Design review of a minibinder against an eL8/eL30/eS12/Gadd45 domain protein

The target is a ribosomal protein eL8/eL30/eS12/Gadd45 domain-containing protein from an Acholeplasmataceae bacterium.

Target sequence: MRGVLGLIQRARKLTTGTDLVINGLQKQEVYLVLVSSDASKNTKKKITDKANYYGVNILEIDDYLLNQSIGKMNVKVCGITDEGFANLLVSKKGM

Starting binder sequence: NNNSNGNSLYPLSTRKDPALERIEHLIRLARKFGASEEFLRRAYDLRAKLARVKTDVELAEVNREAAELFRELFKEFPAAADVPPDQ

Computed backbone of the complex, before any changes:
């Protein structure tokens, strides 16, 4: 459940925060973006535009689920920095 | 998901514009930092492949190939990773 995201966090294969995720996208280190359902419209637009530019998938995730899964509070944007984990998350969403 | 590739009636061509801009940035960086002729040929071939893309699957493949070329470039020329796309 939250188990896959928790595992990714413990493996240190994610980064959090809009600016760090954008930097990771620029460096080709982020393979999937997760954006909280509670992120502001401006934040969602900014990160969606960047993900589209870099050709990286973006998924909206429930705010409580995201933060509980990674043991944090108030994280609105997260980037998965491992290709295998990113692919696993995408496949579990039925894509 | 739908926010990134627009799976409805919106045309693939709208999503190809950012991909083209990114490959052009790759080519500019490769020239600026002096990448080999072989690397430049691969980047130009990828740009030509993008022009022939007709499906979401093909676009995703081009995007993945572009990311690999960027990583190769950044491995050889780390400073290239600090140059943002031109605006």
């Amino acid at each position: 459940m939250r188990g896959v995201l928790g595992l990714i966090q413990r493996a240190r294969k994610l980064t959090t925060g809009t600016d760090l995720v954008i930097n990771g996208l620029q460096k080709q280190e982020v393979y999937l973006v997760l954006v909280s359902s509670d992120a502001s419209k401006n934040t969602k637009k900014k990160i969606t535009d960047k993900a589209n530019y870099y050709g990286v998938n973006i998924l909206e995730i429930d705010d409580y689920l995201l933060n509980q899964s990674i043991g944090k509070m108030n994280v609105k944007v997260c980037g998965i920095t491992d290709e295998g984990f990113a692919n696993l998350l995408v496949s579990k969403k039925g894509m | 998901n739908n926010n990134s590739n627009g799976n409805s009636l919106y045309p693939l061509s709208t999503r190809k514009d950012p991909a083209l801009e990114r490959i052009e940035h790759l080519i500019r960086l490769a020239r600026k930092f002096g990448a080999s002729e072989e690397f430049l040929r691969r980047a130009y071939d990828l740009r030509a492949k993008l022009a022939r893309v007709k499906t979401d699957v093909e676009l995703a493949e081009v995007n993945r190939e572009a990311a690999e070329l960027f990583r190769e470039l950044f491995k050889e020329f780390p400073a290239a990773a600090d140059v943002p796309p031109d605006q």

All structures and outcomes described here are computed predictions, and none has been measured.

The first variant makes the substitutions F70->Y/R71->K in the binder's third helix, and predicted affinity falls. In the starting design both residues rest against target Q28, and R71 also hydrogen bonds to the Q28 backbone and to target Y31, against which it packs. The variant cannot be placed reliably on the target. Lysine may be unable to reproduce arginine's hydrogen bonds, but the added hydroxyl could equally be responsible. The starting design remains the running best.

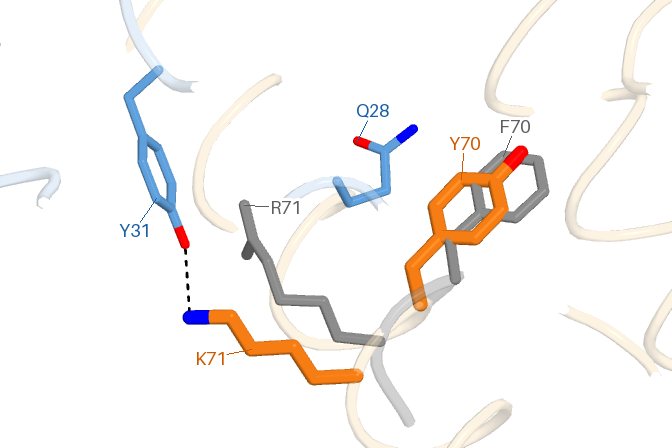
F70->Y/R71->K beside target Q28 and Y31, with old side chains in gray, new ones in orange and target residues in blue. Here and below, any dashes link polar atoms that lie close in one sampled model; only those that persist from model to model count as bonds in the text.

N3->F/F70->T is predicted to weaken binding. Binder N3 lies in a loop with no lasting hold on the target, while threonine at 70 replaces the ring that covers target Q28 with a small, branched side chain. No dependable pose emerges. Losing the ring is the likelier cause, although this pair cannot establish that.

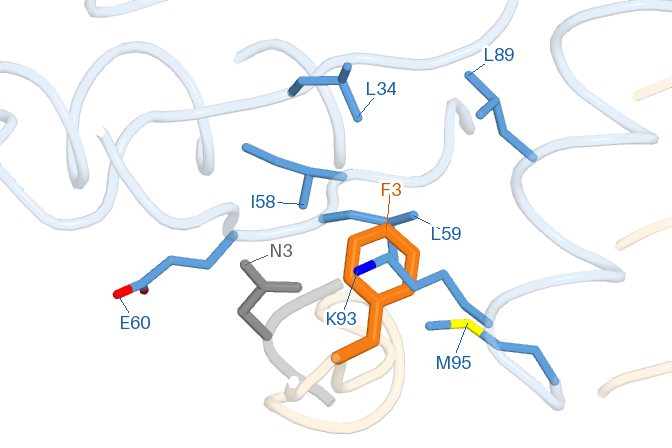
N3->F, with the variant laid onto the earlier pose, near target residues including I58, L59 and E60.

With F70->N alone, computed binding goes down sharply. Asparagine offers a short polar amide where phenylalanine lays a broad nonpolar face on target Q28, and the binder's placement becomes uncertain. Since nothing else changes, this points directly to the importance of F70.

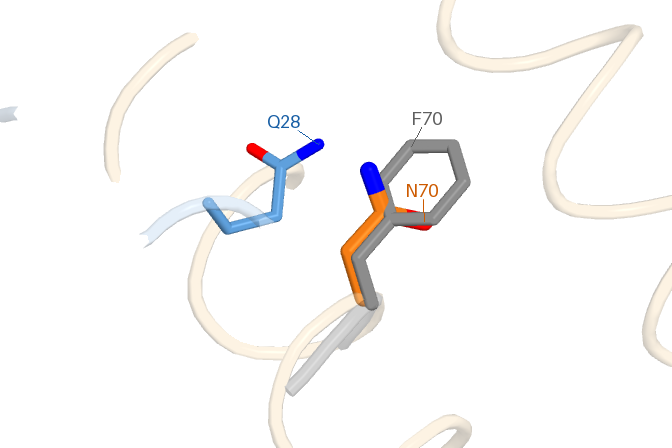
F70->N at target Q28, with the variant laid onto the earlier pose.

N63->A/D82->N gives a predicted loss. Binder N63, in the third helix, sits against target G55, and binder D82, in the fourth, only grazes target Q26 and K27. Alanine shortens the first side chain, and asparagine removes a negative charge near a lysine. Either might matter, and there is no trustworthy pose to help separate them.

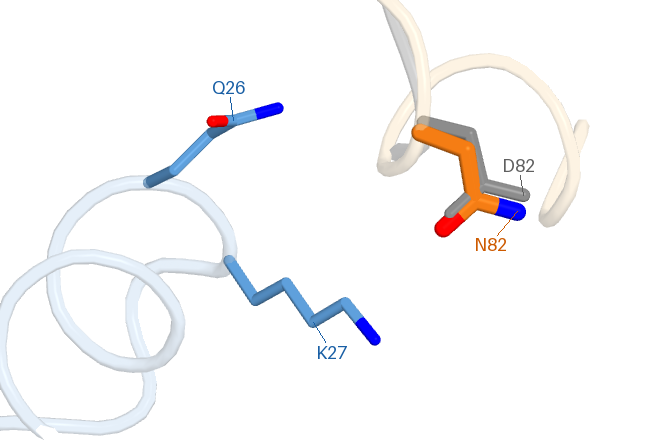
D82->N beside target Q26 and K27.

The A67->T variant is predicted to bind worse. The original alanine, in the binder's third helix, just reaches target Q28, and the variant has no well-defined position on the target. Threonine branches close to the backbone and suits helices less well, so crowding or a less stable helix are plausible explanations.

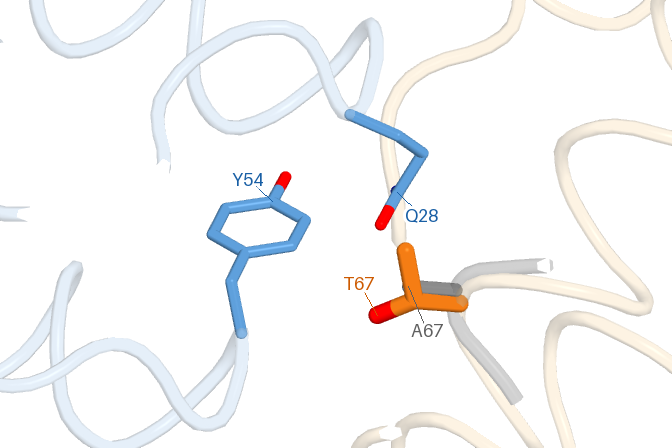
A67->T with target Q28 and Y54.

Predicted affinity falls with N3->Q/A81->N. Binder N3 has no regular partner, whereas A81, in the fourth helix, hydrogen bonds through its backbone to target Q26. Asparagine could disturb the local shape that presents this backbone, but the new pose is too uncertain to show that, and neither substitution is isolated.

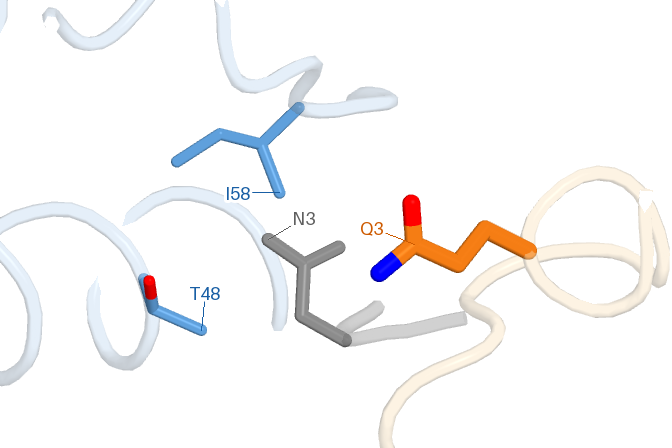
N3->Q near target T48 and I58, with the variant laid onto the earlier pose.

N3->R leaves computed binding about level. Like asparagine, arginine in this loop finds no stable contact with the target. A hydrogen bond appears between binder Y10 and target D49 without a clear benefit, and the substitution is not kept.

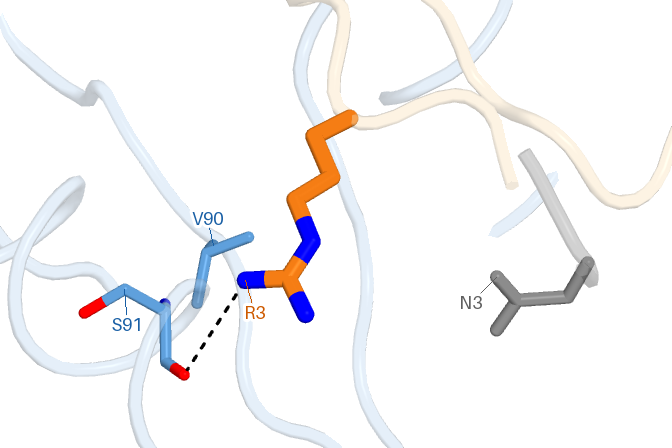
N3->R near target V90 and S91, with the old binder laid onto the new pose.

E21->D makes little difference to predicted affinity. Both acidic side chains, in the binder's first helix, only brush target Y53, so shortening one presumably gives up little. Binder F74 adds contact with target Q28, but the starting design is still the running best.

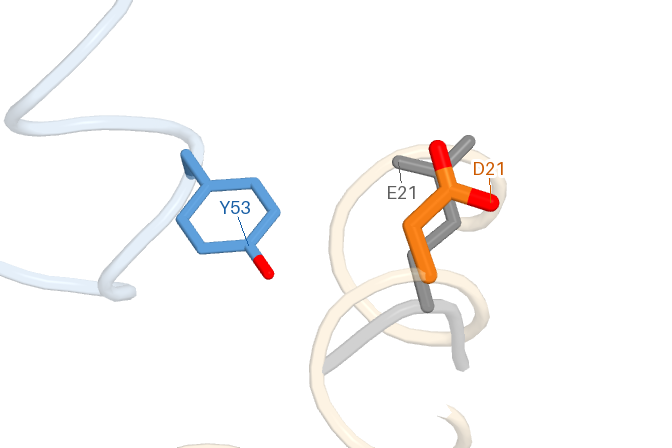
E21->D beside target Y53.

P18->F is predicted to strengthen binding. Proline in the binder's first helix meets only target Y53, while phenylalanine lies against both N52 and Y53. The larger ring probably helps by covering more of this target helix. The bond from binder Y10 to target D49 also appears, though it brought no evident advantage with N3->R. This variant becomes the running best.

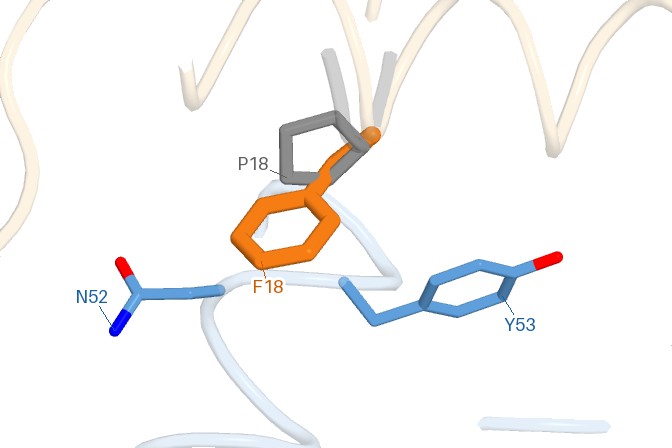
P18->F beside target N52 and Y53.

On that background, F70->L/P85->Y is a predicted loss. Binder F70 normally leans on target Q28, and P85, in the binder's tail loop, on target Y53. The pair removes an aromatic ring at one site and exchanges a compact, rigid residue for a bulky one at the other. No reliable complex results, and the loss cannot be divided between them.

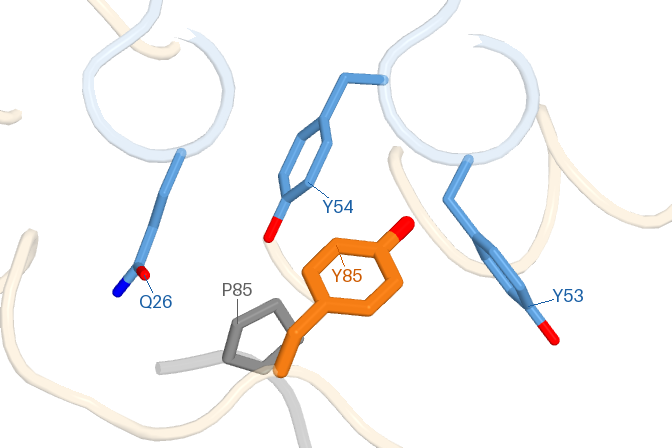
P85->Y with target Q26, Y53 and Y54.

E21->R/A67->R produces a large predicted gain. Binder R21 packs against target Y53, which glutamate hardly reached. Binder R67 hydrogen bonds to the backbones of target Q28 and V30 and lies along Q28 and Y31, while binder R71 loses its packing against Y31. Arginine's length and multiple donors suit exposed backbone carbonyls, so R67 looks like the larger contributor, though the two are not tested separately. Both enter the running best.

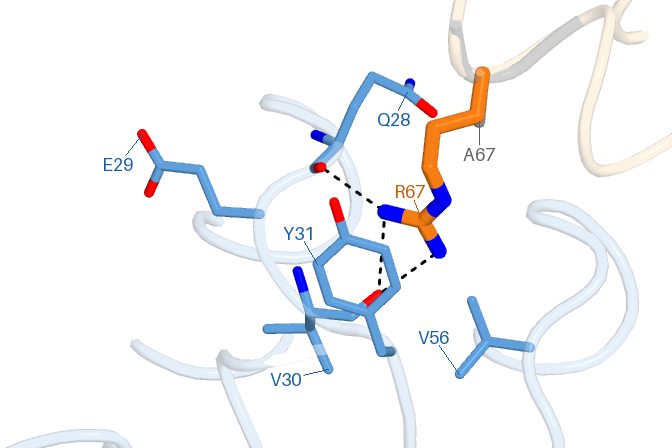
A67->R with target Q28, E29, V30, Y31 and V56.

With R71->L, predicted affinity rises. Leucine gives up arginine's hydrogen bond to the target Q28 backbone but stays packed against that residue. Binder R67 now bonds to the same backbone, so a second arginine one helical turn away may be redundant, and removing it may relieve charge repulsion. L71 is carried forward.

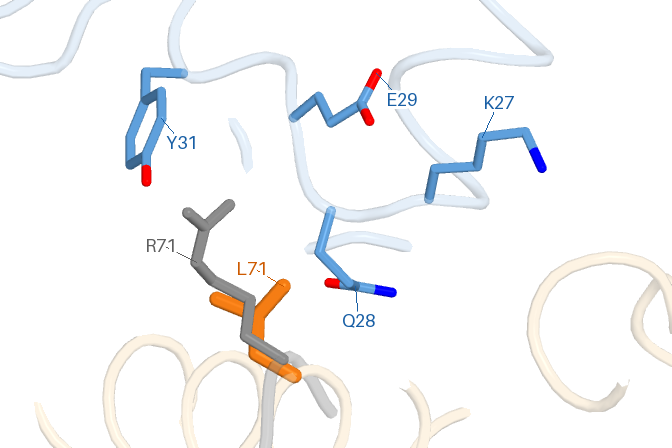
R71->L with target K27, Q28, E29 and Y31.

Computed binding is essentially unchanged by N2->K/F74->Y. Binder position 2 has no persistent contact in either form. In the third helix, tyrosine keeps the contact with target K27 and adds a hydrogen bond to the target Q26 backbone, but loses phenylalanine's packing against Q28. These effects may cancel, and neither substitution is retained.

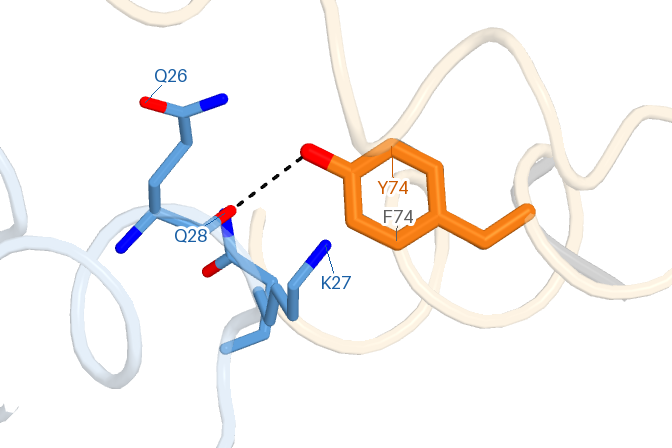
F74->Y beside target Q26, K27 and Q28.

V57->S holds predicted affinity roughly steady. Neither valine nor serine at this position in the binder's third helix engages the target, which fits its tolerance of a smaller, polar residue. The running best stays as it is.

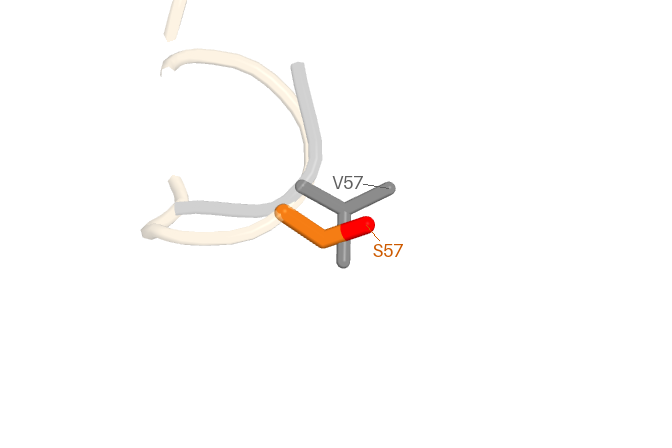
V57->S, with no target residue close enough to be drawn.

F70->L on its own is predicted to weaken binding greatly. Leucine still meets target Q28, and the intermittent contact between binder R21 and target Y53 is present, so the contacts alone do not explain the loss. A flat aromatic ring may fit Q28, or support the binder's own fold, in a way that leucine cannot. F70 stays.

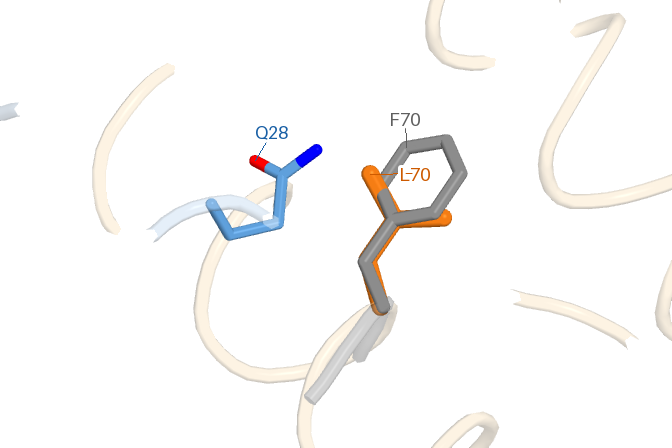
F70->L beside target Q28.

Computed binding goes up with Y10->I/A66->L. In the binder's opening loop, isoleucine keeps tyrosine's packing against target N52 but cannot make its hydrogen bond to target D49. Position 66, in the third helix, has no consistent target contact before or after. Elsewhere, binder R22 trades hydrogen bonds to target Q28 and the Y54 backbone for one to the Y53 backbone, binder R21 settles against Y53, and binder N63 leaves target G55. The gain may come from this reseating or from better packing within the binder, and neither substitution can be credited alone. Both join the running best.

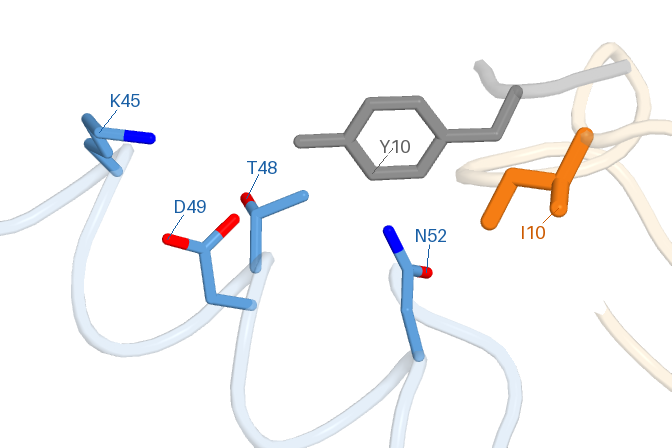
Y10->I with target K45, T48, D49 and N52.

The R22->F variant is predicted to bind far worse. This arginine in the binder's first helix lies against target Y53 and Y54 and donates a hydrogen bond to the Y53 backbone. With phenylalanine, no convincing pose is found. Despite the aromatic neighbors, the site appears to need a long, flexible donor, and R22 is kept.

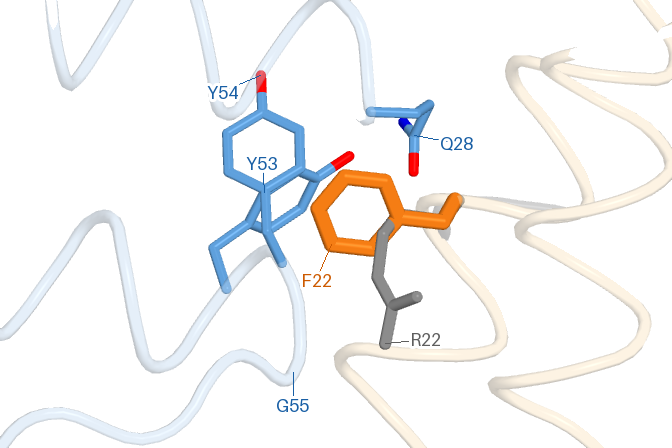
R22->F with target Q28, Y53, Y54 and G55, with the variant laid onto the earlier pose.

S4->D/R67->Y brings a large predicted loss. Binder position 4 gives up a faint loop contact with target N57. Binder Y67 still packs against target Q28 and Y31 and bonds to the Q28 backbone, but exchanges the V30 backbone bond for one to Y31. Binder L71 also leaves Q28. A new salt bridge from binder D82 to target K27 and packing of binder P85 against target Q26 do not compensate. Losing arginine's grip on the backbone is a plausible cause, although S4->D may contribute. Neither is kept.

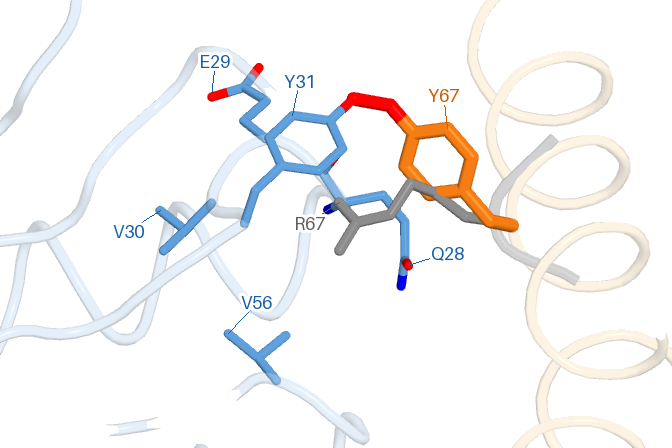
R67->Y with target Q28, E29, V30, Y31 and V56.

The best design overall carries Y10->I/P18->F/E21->R/A66->L/A67->R/R71->L. It is predicted to bind far better than the starting design, and its interface is modelled with confidence.

Final binder sequence: NNNSNGNSLIPLSTRKDFALRRIEHLIRLARKFGASEEFLRRAYDLRAKLARVKTDVELAEVNRELRELFLELFKEFPAAADVPPDQ

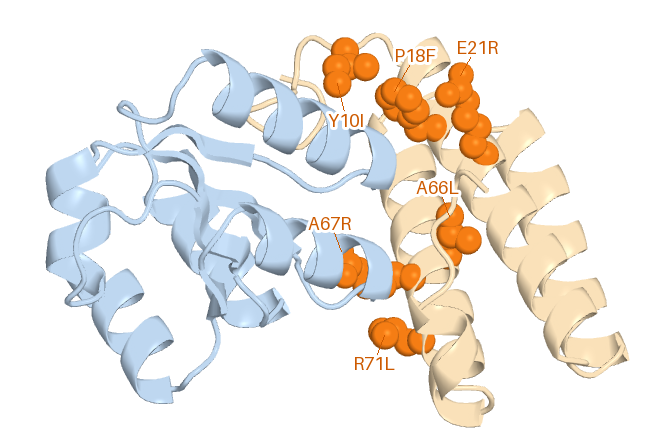
The whole final complex, with the target in pale blue, the binder in pale orange and side chains that differ from the start as orange spheres.

The predictions favor a binder that holds two patches of this target. At the first, target Q26 to Y31, they favor arginine at binder position 67 to bond to the Q28 and V30 backbones, phenylalanine at 70 against Q28, and leucine at 71 once R67 is present. Binder F74 against target K27 and the backbone bond from binder A81 to target Q26 complete this patch.

At the second, target N52 to Y54, they favor an aromatic ring at binder position 18 and arginine at 22. Binder I10, R21 and P85 add packing here, though their individual contributions are unresolved, as is that of L66. In the final model, binder G6 and N7 also hydrogen bond to the backbones of target I58 and V56, respectively, and neither has been varied.

The clearest things to avoid are replacing binder F70, even with another hydrophobic residue, and putting phenylalanine at 22. Threonine at 67 is also disfavored, as is tyrosine there on evidence from a paired substitution. Changes at binder positions 2, 3 and 57 show no predicted gain. An added hydrogen bond is not enough by itself, since the predictions appear to favor close packing around target Q28 and Y53 together with arginines that reach the target's backbone.